Tuning a minibinder against an archaeal DUF3303 domain-containing protein

The starting design is an 81-residue helical minibinder that sits across helices and a neighboring strand of the target, an archaeal DUF3303 domain-containing protein. All structures and binding changes here are computed, not measured.

Target sequence: MLVMQAVKHPADLCPAYNEKYRAMTVEWYEKIEQLASKHGVKFLGSYSDHMAHIVFALYDTPSMDSLLKMFAEPEMSAPLAFCKGRVFPVYDHKTTLSMIKK

Starting binder: MKLKEYLESKGVDPYSQEAFKVIGEWAIENGFIKPEEAKTDKLLTVAVKIMPDNYDFLYSYGRKYGFSDELVEELIDVHIN

In silico complex, binder last:
Amino acid sequence: MLVMQAVKHPADLCPAYNEKYRAMTVEWYEKIEQLASKHGVKFLGSYSDHMAHIVFALYDTPSMDSLLKMFAEPEMSAPLAFCKGRVFPVYDHKTTLSMIKK
Amino acid sequence: MKLKEYLESKGVDPYSQEAFKVIGEWAIENGFIKPEEAKTDKLLTVAVKIMPDNYDFLYSYGRKYGFSDELVEELIDVHIN
């Protein structure tokens, strides 16, 4: 199932200007594909709105349990110290089209 | 003791890595979980952090593993401020 993560960080805690949070963010980006794969989760991509300080990430996970186990890895949960947000299920446009045409 | 008071007394930020262990210790000490359930409690804690406003999911997830609604409420309270 497709799950979107959307997180926001305060501008004054941005990894571009904070060395501690930069290190956490770098490790997250470097480890995400490996750690997702470890739990049967496919990392599809991450997309940043630098002006709004919002990061989006898209996953294809077999279950919410698998996704939660991935986020429980130290490298995946560390940025929660300065990033706040949520995950939510999403549908690709083909699925949505199929649902509404019937 | 409430989880919020416990974390404050230890000087632990709920969003820190240390908080996972401290929350688990509190949950065992207060009879919310058995020691062997600490990994599942960590998963519930992660769920609260990444789905903070999806209360139906959080309570349902906790109940799936036999955790009380009171535990879920304590976890939510320290993360929603």

The binder's third helix lies along a hydrophobic patch formed by target Leu68, Phe71, Ala72 and Leu80, and makes a backbone hydrogen bond to target Val87. On one side, its fourth helix meets target Met64 and Asp65. On the other, its second helix and the preceding loop reach target Ser77 and Lys84. Every swap below is in the binder, and each step is built on and compared with the best design so far.

1. Met51 to Asn and Phe57 to Leu change two residues that rest against target Met64, with Met51 also touching target Val87. Predicted affinity falls sharply, and the binder cannot be placed reliably. A polar asparagine and a smaller leucine probably leave this hydrophobic spot poorly covered, though their effects cannot be separated.

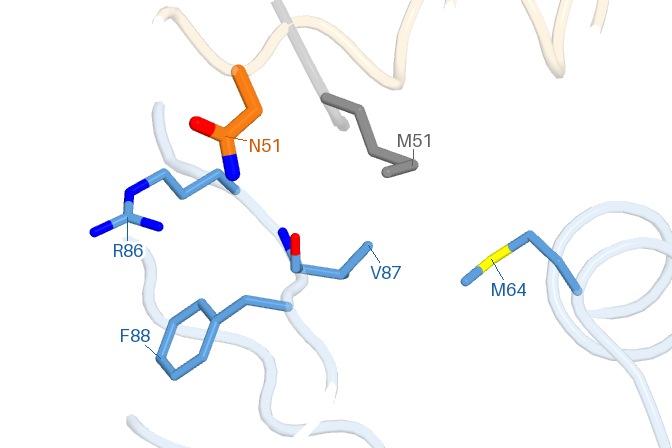
Met51 to Asn, overlaid on the earlier pose, with the old side chain gray, the new one orange, and target Met64, Arg86, Val87 and Phe88 blue. These views use one predicted model apiece and draw its polar contacts as dashes; the text follows the consensus of the predictions, so the two can differ.

2. Tyr15 to Asp replaces a ring lying against target Lys84, while Asp53 to Lys reverses a charge that grazes target Arg86. The pair is predicted to weaken binding. Asp15 forms a salt bridge with Lys84, but Lys53 finds no stable partner, binder Gln17 loses its hydrogen bond to target Ser77, and binder Lys42 stops packing against target Ala72. An exposed salt bridge may not repay those losses.

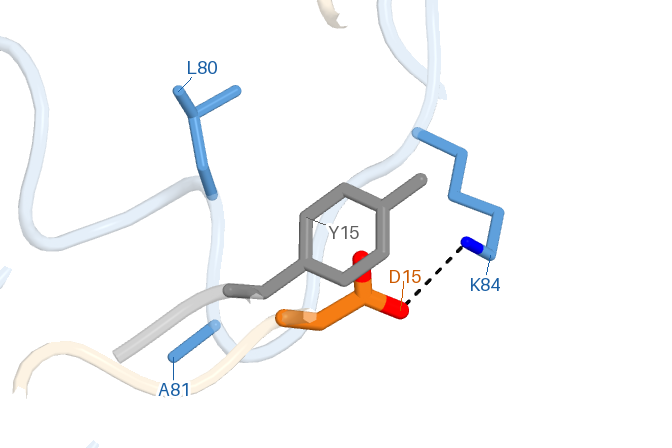
Tyr15 to Asp beside target Leu80, Ala81 and Lys84.

3. Asp53 to Asn neutralizes the residue near target Arg86, and Tyr61 to Ile replaces a side chain that hydrogen-bonds to target Asp65 and covers target Leu68. Predicted affinity falls. Asn53 makes no lasting contact, Ile61 only brushes Leu68, and binder Ile50 loses contact with target Leu80. Isoleucine's shorter reach and lack of a hydroxyl probably contribute.

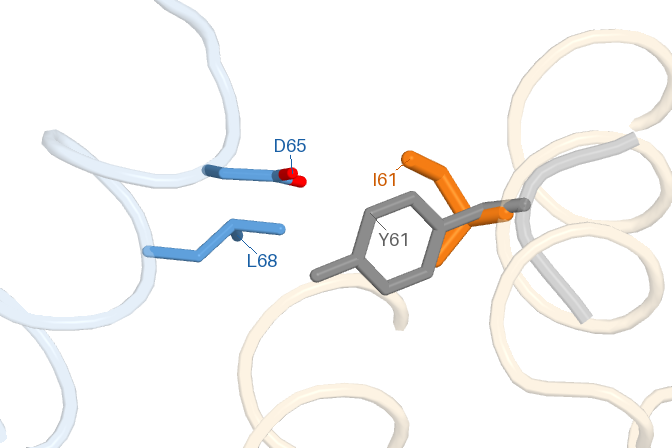
Tyr61 to Ile with target Asp65 and Leu68.

4. This step combines Lys42 to Pro with Ile50 to Val. Lys42 touches target Ala72 and hydrogen-bonds to its backbone, while Ile50 sits among target Leu68, Phe71, Leu80 and Val87. The swaps are predicted to weaken binding, and the pose becomes uncertain. Proline cannot donate lysine's hydrogen bond, a plausible cost, but this step cannot apportion the loss.

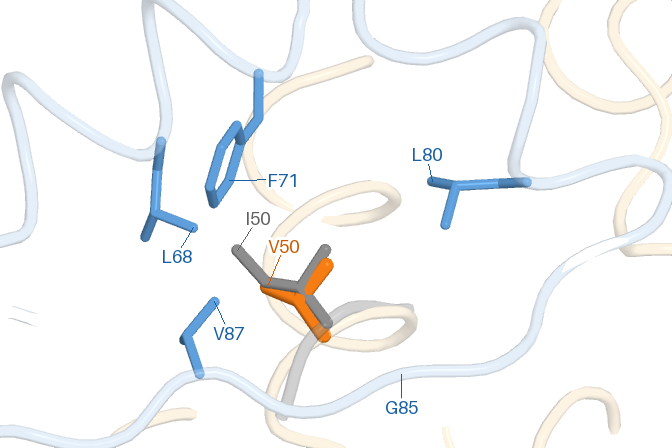
Ile50 to Val among target Leu68, Phe71, Leu80 and Val87.

5. Gln17 to Tyr alters a hydrogen-bond partner of target Ser77, and Ile50 to Met lengthens the side chain in the hydrophobic patch. Predicted affinity stays about level, so the starting design is retained. Tyr17 leans on target Ser77 and Ala78, and Met50 trades target Leu68 and Leu80 for Gln5, Gly85 and Arg86. Binder Lys42 and Tyr65 gain hydrogen bonds to target Ser77 and Lys69, respectively. Gains and losses seem to cancel.

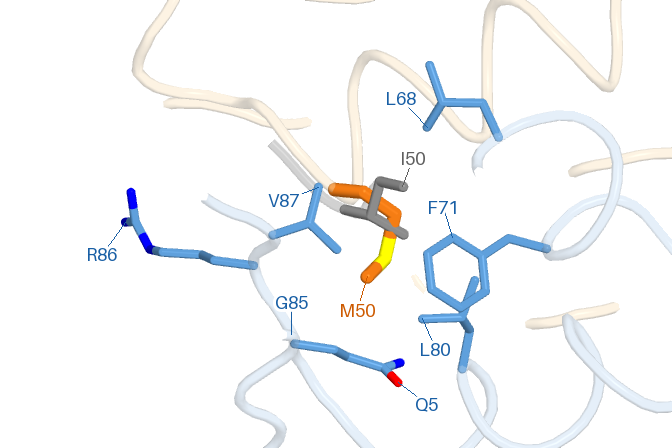
Ile50 to Met with nearby target residues, including Gln5, Phe71, Arg86 and Val87.

6. Tyr15 to Met removes the ring beside target Lys84, and Lys64 to His replaces a salt-bridge partner of target Asp65. Together they are predicted to weaken binding greatly. No dependable pose emerges, but a mostly neutral histidine should attract Asp65 less, and methionine offers Lys84 no flat face.

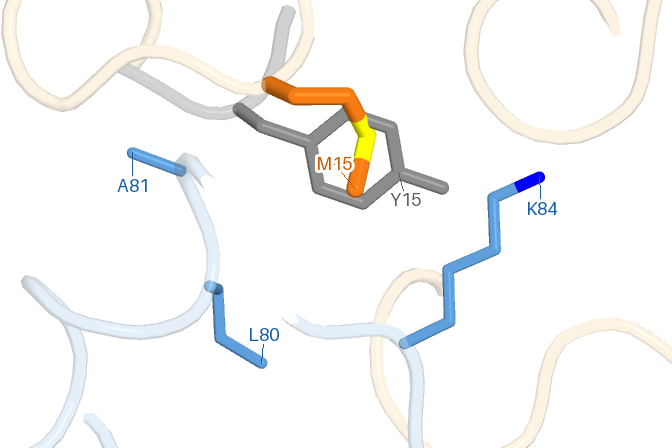
Tyr15 to Met near target Leu80, Ala81 and Lys84.

7. Phe20 to Met changes the residue against target Ser77, and Val46 to Ala trims the one against target Phe71 and Ala72. Predicted affinity falls steeply, leaving the binder's position unresolved. Both swaps remove bulk, which may open gaps in the interface.

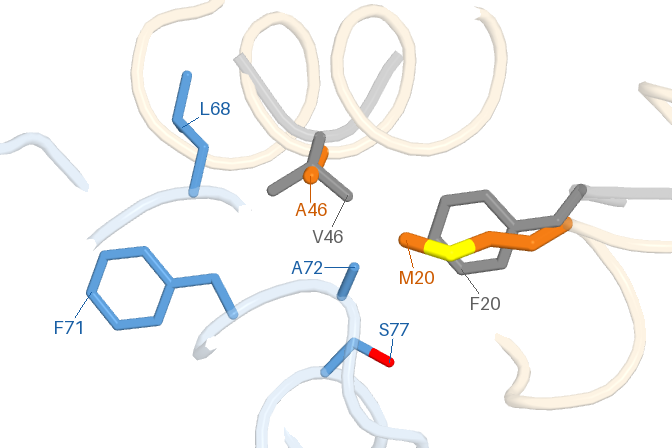
Val46 to Ala and Phe20 to Met facing target Leu68, Phe71, Ala72 and Ser77.

8. Met51 to Phe and Pro52 to Glu alter a loop where Met51 contacts target Met64 and Val87, and Pro52 skims target Gly85 and Arg86. This is predicted to weaken binding substantially. There is no trustworthy pose to inspect, but the rigid ring may fit poorly, or losing proline may loosen the loop.

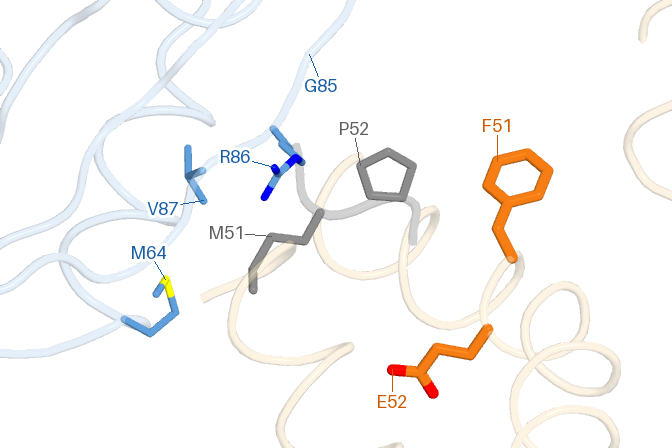
Met51 to Phe and Pro52 to Glu, overlaid on the earlier pose, with target Met64, Gly85, Arg86 and Val87.

9. Lys42 to Ile replaces the hydrogen-bond donor to target Ala72, and Ala47 to Lys enlarges a small residue facing target Leu68. Predicted affinity falls a long way, with no clear docking arrangement. A long, charged chain probably crowds Leu68, and the missing hydrogen bond may add to the cost.

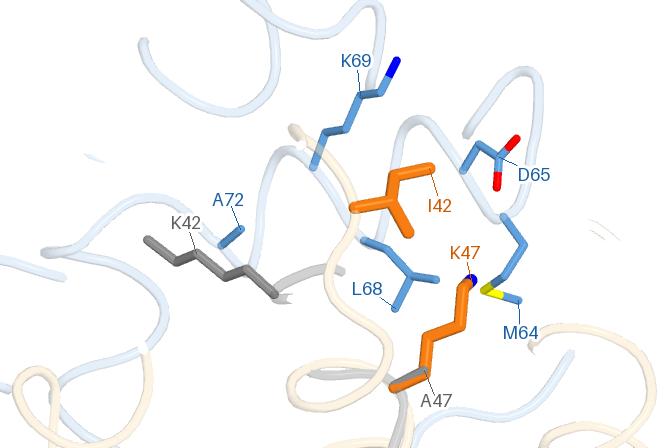
Lys42 to Ile and Ala47 to Lys, overlaid on the earlier pose, near target Asp65, Leu68, Lys69 and Ala72.

10. Phe20 to Tyr adds a hydroxyl to the ring against target Ser77, while Tyr65 to Glu replaces a hydrogen-bond partner of target Asp65. These swaps are predicted to weaken binding, and the placement is doubtful. Glutamate may repel Asp65, and the added hydroxyl may lack room.

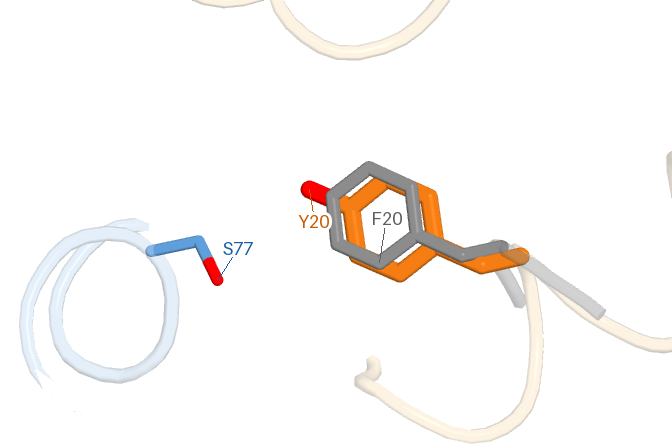
Phe20 to Tyr next to target Ser77.

11. Leu43 to Gly deletes a side chain touching target Leu68 and Lys69, and Phe57 to Met removes the ring on target Met64. Predicted affinity falls heavily, and no convincing pose is found. Lost hydrophobic packing and glycine's tendency to destabilize helices are both plausible causes.

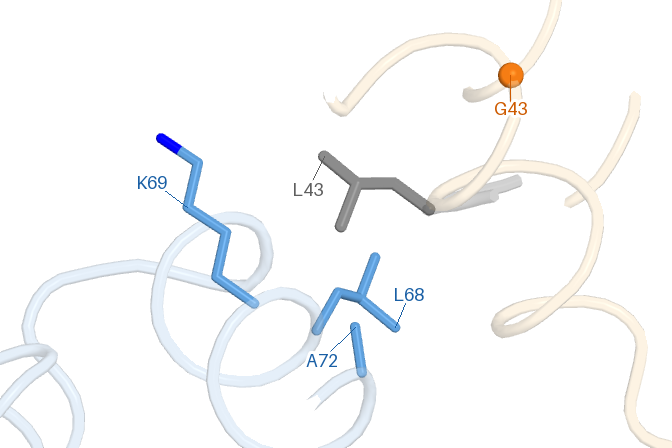
Leu43 to Gly, overlaid on the earlier pose, with target Leu68, Lys69 and Ala72.

12. Tyr15 to Trp enlarges the ring on target Lys84, and Ile50 to Val shortens the residue among target Leu68, Phe71, Leu80 and Val87. The pair is predicted to strengthen binding greatly, making this the best design so far. Trp15 still lies against Lys84, while Val50 gives up Leu68 but keeps its other contacts. Binder Lys42 loses its packing against target Ala72. The contacts do not explain the gain, though a broader ring may cover the lysine's hydrocarbon stem better. Val50's presence here also suggests that proline was the liability in step 4.

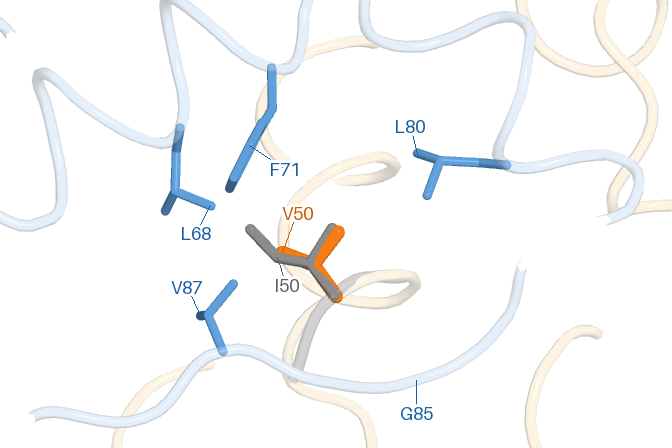
Ile50 to Val with target Leu68, Phe71, Leu80, Gly85 and Val87.

13. With Trp15 and Val50 carried forward, Leu43 to Ile reshapes the residue on target Leu68 and Lys69, and Tyr61 to Phe removes the hydroxyl bonded to target Asp65. Predicted affinity falls. Both new residues keep their packing partners, so the lost hydrogen bond is the likeliest cause.

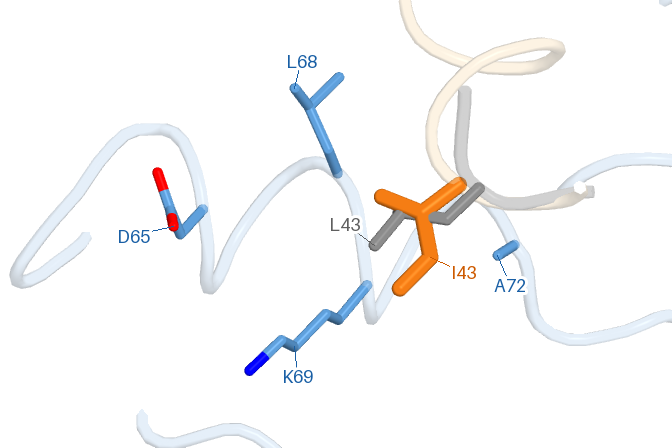
Leu43 to Ile beside target Asp65, Leu68, Lys69 and Ala72.

14. Val50 to Tyr enlarges the residue on target Phe71, Leu80 and Val87, and Asp53 to His changes the one grazing target Arg86. The combination is predicted to weaken binding. Tyr50 adds contacts with target Gly85 and Arg86 and hydrogen-bonds to target Gln5, while His53 remains marginal. The extra hydrogen bonds of step 5 reappear, but binder Lys49 leaves target Leu80. The bulky ring may shift the fit unfavorably despite touching more of the target.

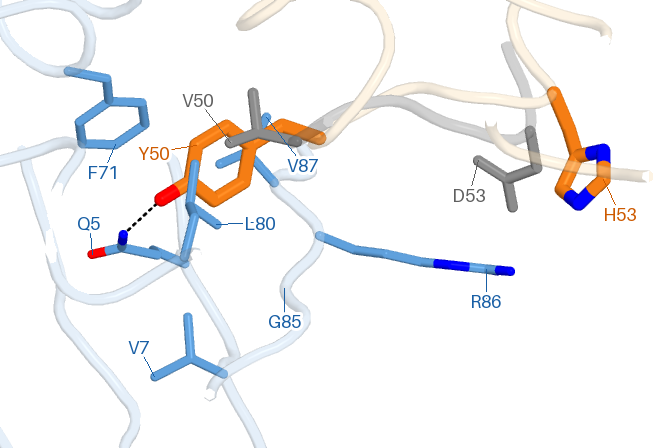
Val50 to Tyr and Asp53 to His with target residues including Gln5, Phe71, Leu80 and Arg86.

15. Asp41 to Leu changes a residue with no consistent target contact, and Leu43 to Val shortens the one on target Leu68 and Lys69. Predicted affinity rises, and both swaps are kept. Leu41 still has no stable target partner, Val43 holds the same neighbors, and binder Lys42 again packs against target Ala72. The helix may be more stable or better seated, but neither swap can be credited alone.

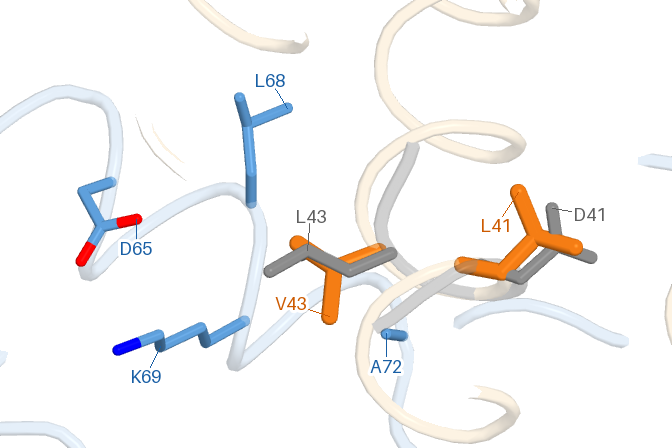
Leu43 to Val and Asp41 to Leu with target Asp65, Leu68, Lys69 and Ala72.

16. Trp15 to Phe shrinks the ring on target Lys84, and Val50 to Thr adds polarity beside target Phe71, Leu80 and Val87. Predicted affinity falls sharply, so neither is kept. Phe15 leaves Lys84 and only skims target Leu80 and Ala81. Thr50 retains the backbone bond to Val87 but packs only against Leu80. Poorer hydrophobic coverage at both sites is the likely reason.

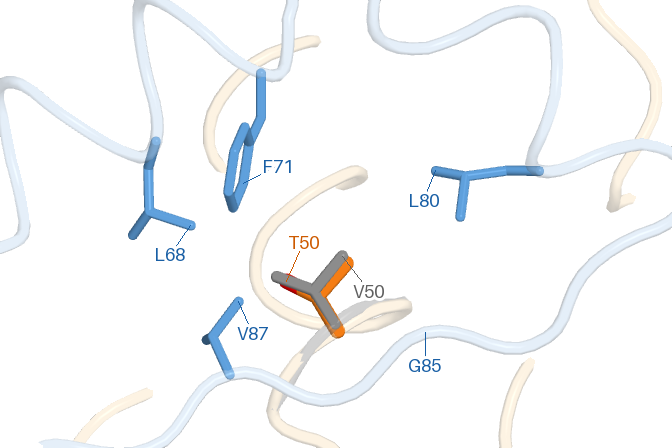
Val50 to Thr among target Leu68, Phe71, Leu80 and Val87.

The best design overall comes from step 15. It carries Trp15, Leu41, Val43 and Val50, has a confidently modelled interface, and is predicted to bind far more strongly than the start.

Final binder: MKLKEYLESKGVDPWSQEAFKVIGEWAIENGFIKPEEAKTLKVLTVAVKVMPDNYDFLYSYGRKYGFSDELVEELIDVHIN

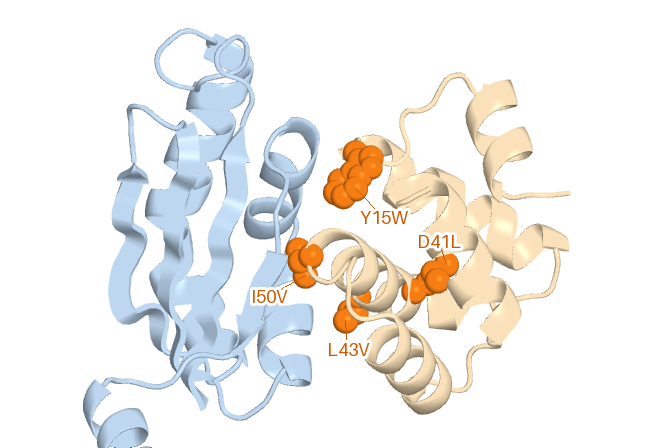
The final complex, with the target pale blue, the binder pale orange, and side chains that differ from the start as orange spheres.

The predictions favor compact hydrophobic side chains at binder positions 43, 46, 47 and 50, covering target Leu68, Phe71, Ala72 and Leu80, with position 50's backbone bonded to target Val87. Around that center, they favor tryptophan at 15 against target Lys84, along with keeping binder Phe20 on target Ser77 and binder Met51 and Phe57 over target Met64.

At the polar edges, the favored design surrounds target Asp65 with binder Tyr61, Lys64 and Tyr65. Binder Gln17 and Lys42 hydrogen-bond to target Ser77 and nearby backbone, and binder Asp53 pairs with target Arg86.

Because the swaps came in pairs, single-position preferences remain inferences. Still, the predictions argue against putting polar or charged groups into the hydrophobic center, cutting position 43 to glycine or 46 to alanine, placing bulky rings at 50 or 51, and removing the hydrogen-bond donors or positive charge around target Asp65.